The target is a YdhG-like domain-containing protein. The site is a stretch of β-strands and the loops around them, mixing hydrophobic side chains with several basic ones, and the binder is a helical minibinder of 94 residues.

Target sequence: MEKMTVDEFVEAKVLTEYQPVVAMIRDLMKECAPDAEEVISYGLPAYRGNHLLAVISPTKKHITLAFARGVEFEDEYGLLQGVGKVSKHVKIKSLDTANEEALRYYINQALEFDAK

Starting binder: GYVEEAEELLEIIVELIENGASAEEVLEYFDLFVDVFLDFKKEFKEYFPGDEELKEKLERFADIIIPLEIYIDILFEDPEEGAENTDFLVEIQQ

Backbone model:
């Protein structure tokens, strides 16, 4: 399979100012979900456990981290957004404004639901 | 059945996106697709949990939901940027 790597995706598709945000998310995923497979799925970096856990999507204004079962999460930090019935996402505009504690909290819930 | 119904809704969604439909119109059909997906998932778990072919189809639909939700969110936030972010459709059409 001749898929782009996540490293290649970041170089090609992520604005330079947001590349550190993606690196931080990838580090958190390695920390919290070390057994998850990092792949490109539907053109975006994705994390798979037993099922899809999360997807990274760059935009011109931020990085979106979407959680496949985000509608089921408790949202103590109030950062989850989305209009859909299945996923929710967090939008991250810079390292300085990122809430890593909240991101770990959401990633751990993704893992809890994936284990069920 | 649900598989055929879900595939038909995906074809409609792809056509809407390619034709520049509004976020609200895409979301309307996306919500229908998710409803069919959830019904399929329930039926699969109850009646067909060992069927590997149906499992693969269910997982494909589940995987498609996330990029569609992301796309719809982009389209609500900035329709012009949304129109530029349609490369994922190629993979859906396989």
């Amino acid at each position: 399979m001749e898929k782009m790597t996540v490293d290649e995706f970041v170089e090609a598709k992520v604005l330079t100012e947001y590349q550190p945000v993606v690196a931080m998310i990838r580090d958190l995923m390695k920390e919290c979900a070390p057994d998850a497979e990092e792949v490109i799925s539907y053109g975006l970096p994705a994390y798979r456990g037993n099922h899809l856990l999360a997807v990274i999507s760059p935009t011109k204004k931020h990085i979106t981290l979407a959680f496949a079962r985000g509608v089921e999460f408790e949202d103590e930090y109030g950062l989850l957004q989305g209009v859909g019935k299945v996923s929710k996402h967090v939008k991250i505009k810079s390292l300085d404004t990122a809430n890593e504690e909240a991101l770990r909290y959401y990633i751990n819930q993704a893992l809890e639901f994936d284990a069920k | 059945g649900y598989v055929e119904e879900a595939e038909e809704l995906l074809e409609i969604i792809v056509e809407l996106i390619e034709n520049g439909a509004s976020a609200e119109e895409v979301l309307e059909y996306f919500d229908l697709f998710v409803d069919v997906f959830l019904d399929f998932k329930k039926e699969f778990k109850e009646y067909f949990p060992g069927d590997e072919e149906l499992k693969e189809k269910l997982e494909r639909f589940a995987d498609i939901i996330i990029p569609l939700e992301i796309y719809i969110d982009i389209l609500f936030e900035d329709p012009e940027e949304g129109a530029e972010n349609t490369d994922f459709l190629v993979e859906i059409q396989q």

All structures and outcomes here are computed predictions, and none has been confirmed by experiment.

At the outset, binder helix 3 lies across the strands, with I66 and I70 against a patch formed by target L52, V55, S57, A66 and A68. Acidic binder residues pair with target R48, K60, K85 and K91, while helices 3 and 5 gather around target Y42. This design is our first lead, and each mutant is made from the current lead and compared with it.

With I64→W installed, the binder is predicted to be about as good as before. Binder I64, on helix 3, rests against target Y42, whereas the tryptophan finds no stable partner. The salt bridge from binder D63 to target R48 is among the contacts lost, but binder E69 and E91 gain backbone hydrogen bonds, which may compensate. I64 stays.

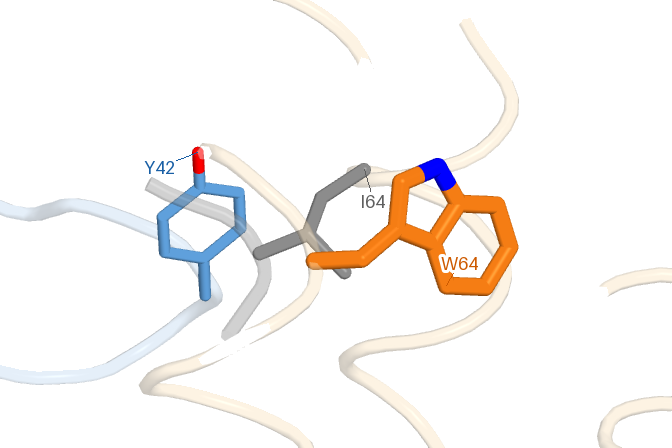
Binder I64→W beside target Y42, with the old side chain in gray, the new one in orange and the target in blue. Dashes in these pictures mark polar contacts in a single prediction; the text goes by what most predictions agree on, which may be fewer bonds.

Let's talk about E59→D, which leaves predicted binding essentially unchanged. This helix 3 glutamate has no lasting contact with the target, and the shorter aspartate only grazes target H51. With the charge preserved there is apparently little at stake, and the lead keeps E59.

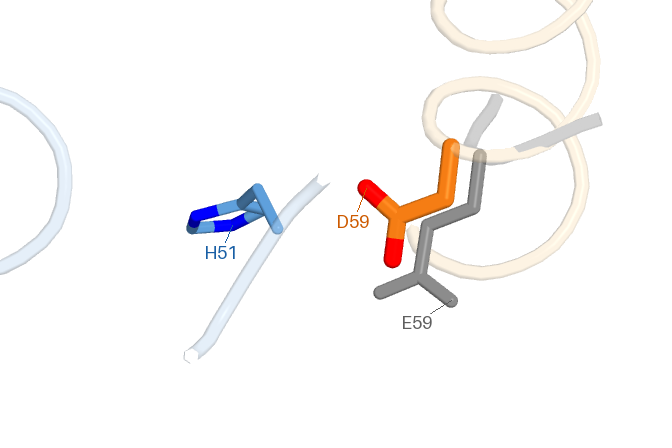
Binder E59→D near target H51.

E81→Y likely makes a far poorer binder than the current lead. From helix 4, binder E81 lies against target T59 and K60 and hydrogen-bonds to the K60 backbone. Tyrosine holds none of this, and the hydrogen bonds from binder E77 to target H62 and binder E91 to target Y42 go too. A bulky neutral ring seems a poor replacement for a carboxylate beside this lysine-bearing loop, and the substitution is dropped.

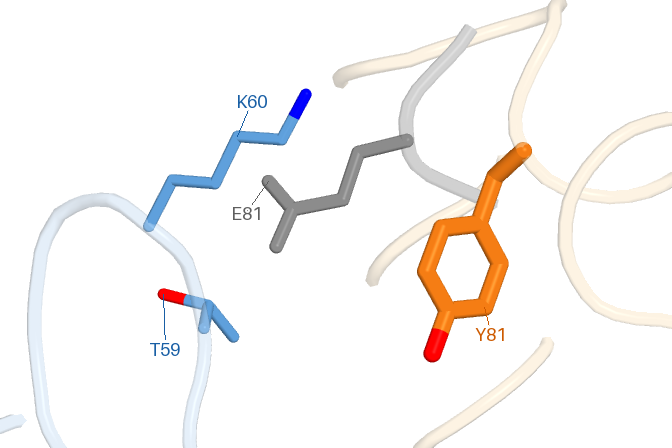
Binder E81→Y with target T59 and K60.

If D87→Q is introduced, binding is expected to stay about the same. Neither side chain engages the target consistently from this spot on helix 5, which is probably why the charge is dispensable. The lead is unchanged.

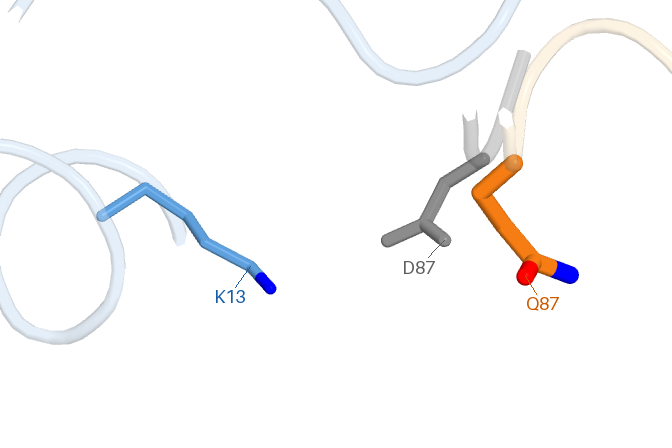
Binder D87→Q with target K13.

The F88→W substitution spares predicted affinity. Either ring, projecting from helix 5, sits against target Y42, so there seems to be room for a larger aromatic. Binder E69 and E91 pick up backbone hydrogen bonds to target K85 and G43, respectively, but these bring no clear benefit and F88 is retained.

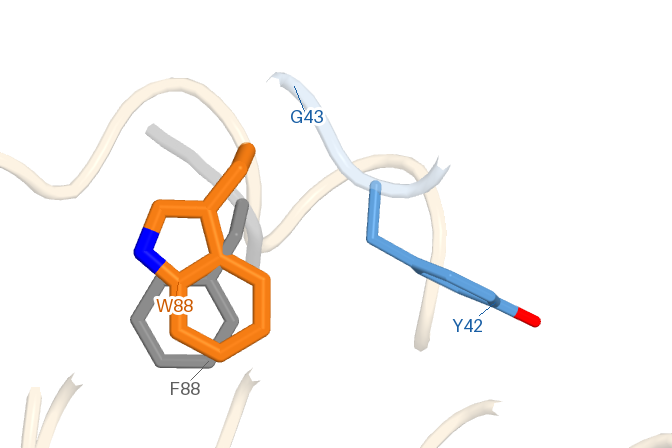
Binder F88→W beside target Y42 and G43.

With E69→N in place, the modelled binder is equivalent to the current lead. Binder E69, on helix 3, leans on target S87 and hydrogen-bonds to it, while asparagine just brushes target G84 and S87. You might expect a penalty, and the contacts don't explain its absence. We continue with E69.

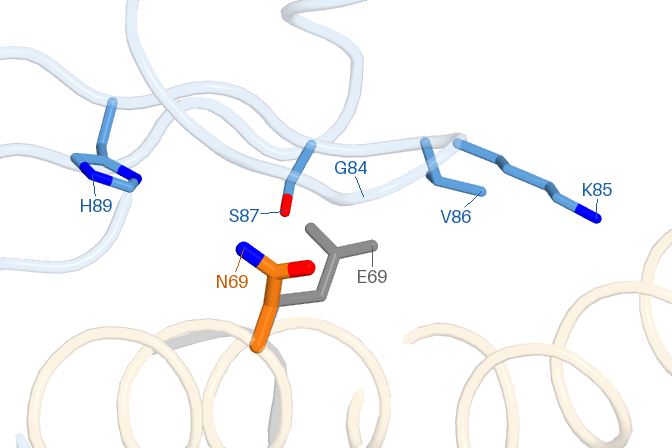
Binder E69→N with target G84, K85, V86, S87 and H89.

Consider L27→N, which makes no real difference to computed binding. Neither leucine nor asparagine keeps a hold on the target from this helix 2 position, so the interface presumably has little use for the hydrophobic surface. The substitution is not kept.

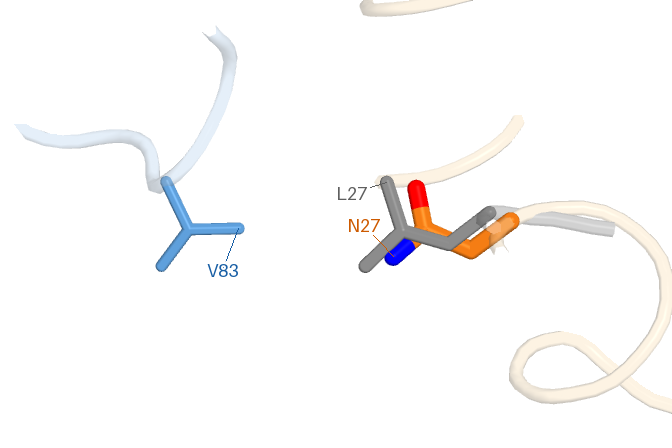
Binder L27→N with target V83.

F88→P gives what is likely a poorer binder than the current lead. Proline scarcely reaches target Y42, where the phenyl ring had rested, and binder E91 loses its hydrogen bond to that tyrosine's backbone. Lacking an amide hydrogen, proline may also disturb helix 5. A new salt bridge from binder D87 to target K13 is evidently too little recompense, and F88 remains.

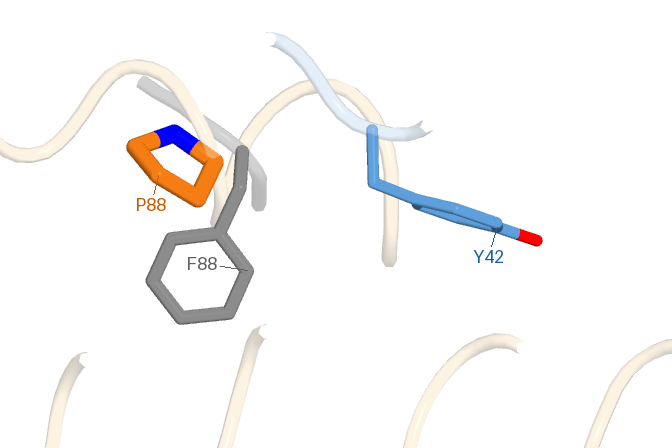
Binder F88→P beside target Y42.

If I66→V is introduced, binding is predicted to improve. On helix 3, valine keeps the isoleucine's contacts with target L52, V55 and A68 and adds target S87. Nearby, binder E69 now meets target G84 and hydrogen-bonds to the backbone of target K85. Those E69 contacts also appeared in mutants that gained nothing, so a likelier explanation is that the smaller branched side chain seats the helix more comfortably. This mutant becomes the current lead.

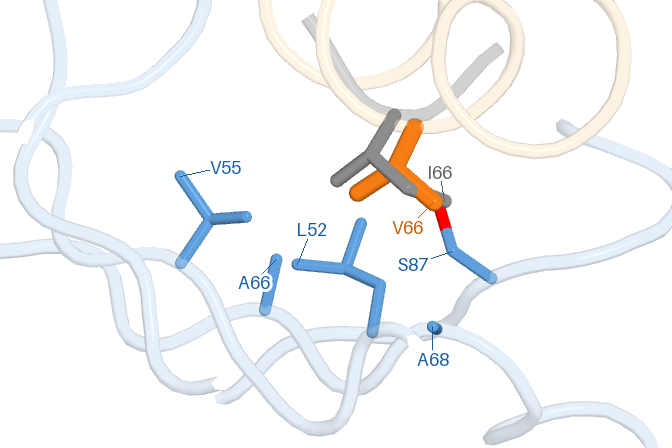
Binder I66→V among target L52, V55, A66, A68 and S87.

The E81→R substitution severely compromises predicted affinity. Arginine makes a hydrogen bond to target T59, but gives up the glutamate's packing against target T59 and K60 and its bond to the K60 backbone. Binder I74 also comes away from target T59, among other losses. A positive charge is probably unwelcome near target K60 and K61, although the neutral tyrosine fared badly too, so the common cause seems to be losing the glutamate's fit to this loop. E81 stays.

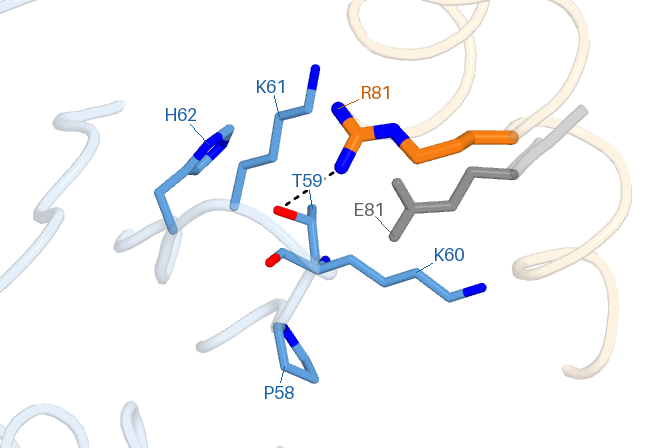
Binder E81→R with target P58, T59, K60, K61 and H62.

With L58→V installed, the binder is expected to match the current lead. Both side chains sit on helix 3 out of the target's reach. A peripheral contact that the lead makes between binder L27 and target V83 disappears at no apparent cost, and we keep L58.

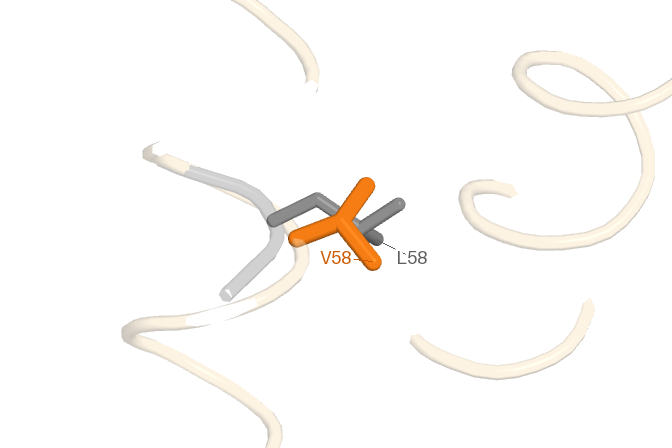
Binder L58→V, with no target residue near enough to be drawn.

Now take P67→F, which helps predicted binding. Binder P67, within helix 3, touches only target Y42. Phenylalanine keeps that contact and extends to target S41, L44, L52 and V55, while binder D31 gains a salt bridge to target K85 and binder V66 lets go of target V55 and S87. The ring plausibly covers hydrophobic surface that proline could not reach, and removing a proline may also steady the helix. This mutant, carrying V66 and F67, is now the current lead.

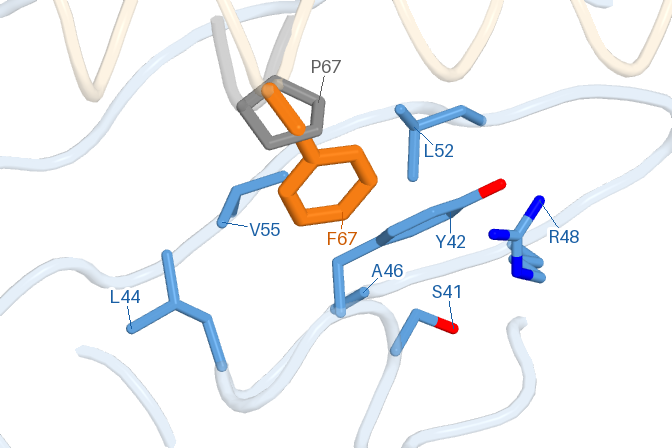
Binder P67→F among target S41, Y42, L44, A46, R48, L52 and V55.

E5→Q is predicted to be on par with the current lead. The position is on helix 1, away from the interface, and neither the acid nor the amide meets the target. The lead stands.

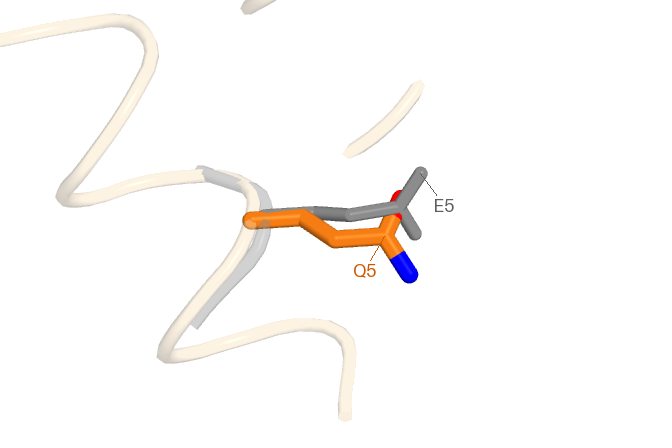
Binder E5→Q, with no target residue near enough to be drawn.

If E69→H is introduced, modelled binding stays about the same. In the lead, binder E69 lies against target G84 and hydrogen-bonds to the backbone of target K85, V86 and S87, as well as the S87 side chain. Histidine keeps the S87 bonds and shifts along the target loop, touching G82 and bonding to the backbone of V83 and G84. Binder D31 and V34 release target K85, while binder L27, E59 and I70 find new contacts. It looks like an even exchange, and E69 is kept.

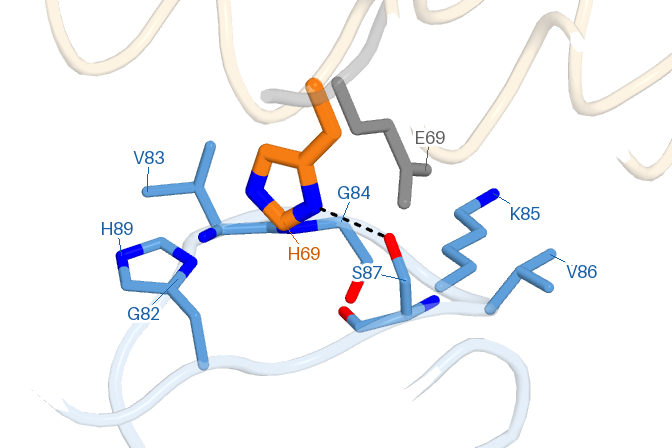
Binder E69→H along target G82 to S87, with target H89.

The E69→R substitution sharply lowers predicted affinity. Arginine only skims target V83, and the glutamate's hydrogen bonds to the loop all vanish. Binder D31 and V34 lose target K85, though binder L38 reaches it, and binder I64 leaves target Y42. Asparagine gave up hydrogen bonding here without penalty, albeit in an earlier lead, so I suspect that arginine's length and positive charge near target K85 add to the damage. The mutant is set aside.

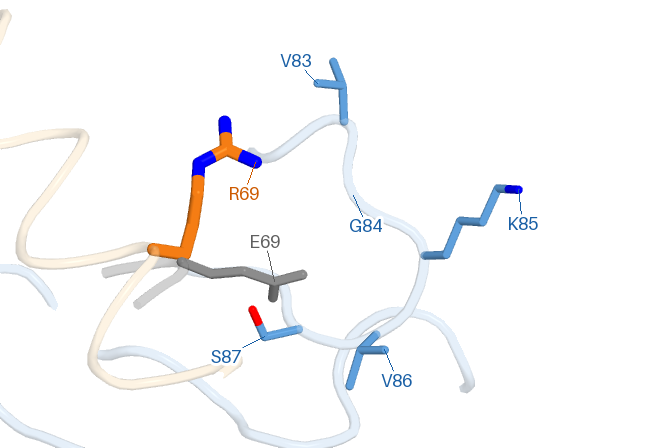
Binder E69→R along target V83 to S87.

Let's turn to D31→S, which hardly alters computed binding. From helix 2, the aspartate lies against target K85 and forms a salt bridge with it, whereas serine makes only glancing contact. Ion pairs at the rim of an interface compete with water and often contribute little, which may be the case here. D31 remains.

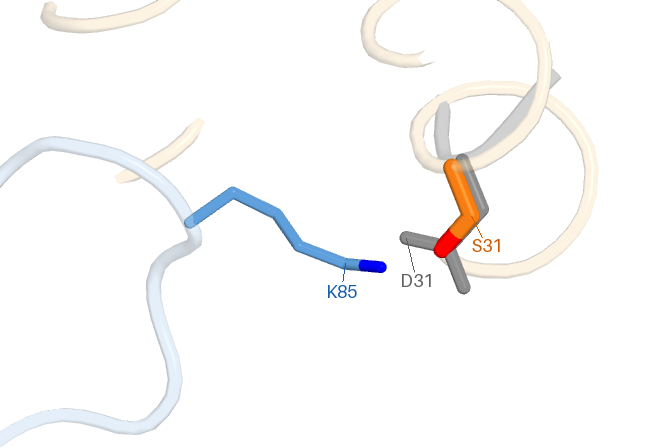
Binder D31→S beside target K85.

I65→A is likely, by prediction, on a level with the current lead. Binder I65 on helix 3 rests on target V86, which alanine can hardly reach, and the salt bridge from binder D31 to target K85 is lost again. Both contacts appear expendable, but nothing is gained and the lead keeps I65.

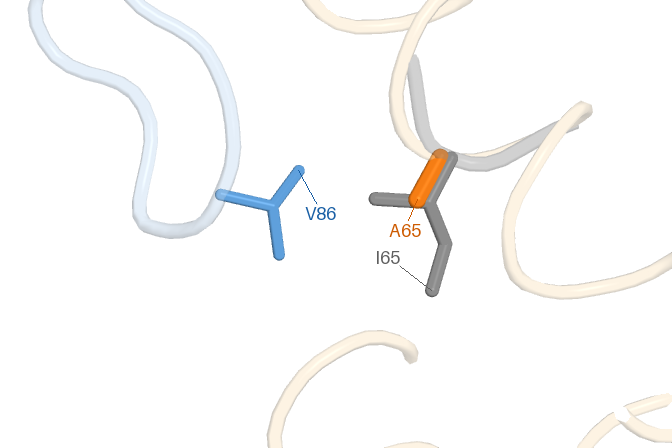
Binder I65→A beside target V86.

The best design of the run is therefore I66→V/P67→F. It is predicted to bind far better than the starting design, and its interface is modelled with confidence.

Final binder: GYVEEAEELLEIIVELIENGASAEEVLEYFDLFVDVFLDFKKEFKEYFPGDEELKEKLERFADIIVFLEIYIDILFEDPEEGAENTDFLVEIQQ

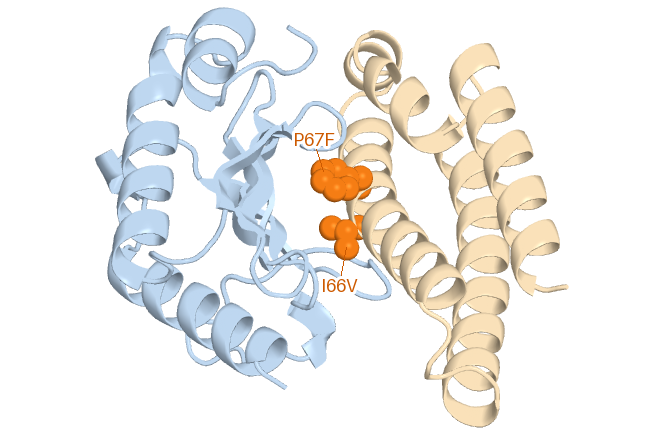
The final complex, with the target in pale blue, the binder in pale orange and the I66→V/P67→F side chains as orange spheres.

For this target, the predictions favor a helix that fits closely against the hydrophobic face of the strands. That means a compact valine at binder position 66, over target L52 and A68, and a phenylalanine at 67 spanning target S41, Y42, L44, L52 and V55. They also favor an aromatic ring at binder position 88 against target Y42, where phenylalanine and tryptophan do equally well.

Around that core, the predictions favor glutamate at binder position 81, against target T59 and K60. Binder position 69, facing the target loop from G84 to S87, accepts a polar side chain of moderate size: glutamate, histidine or, in the starting design, asparagine. Binder I70 and I74 add packing, and D73, E77 and E84 pair with target lysines, but none of these was varied, so their importance is untested. Binder positions 31, 64 and 65 tolerate losing their contacts, and the substitutions away from the interface bring no gain. The things to avoid, by these predictions, are arginine at binder position 69 or 81 beside the lysine-bearing loops, tyrosine at 81, and proline at 67 or 88, where an aromatic ring can reach the target.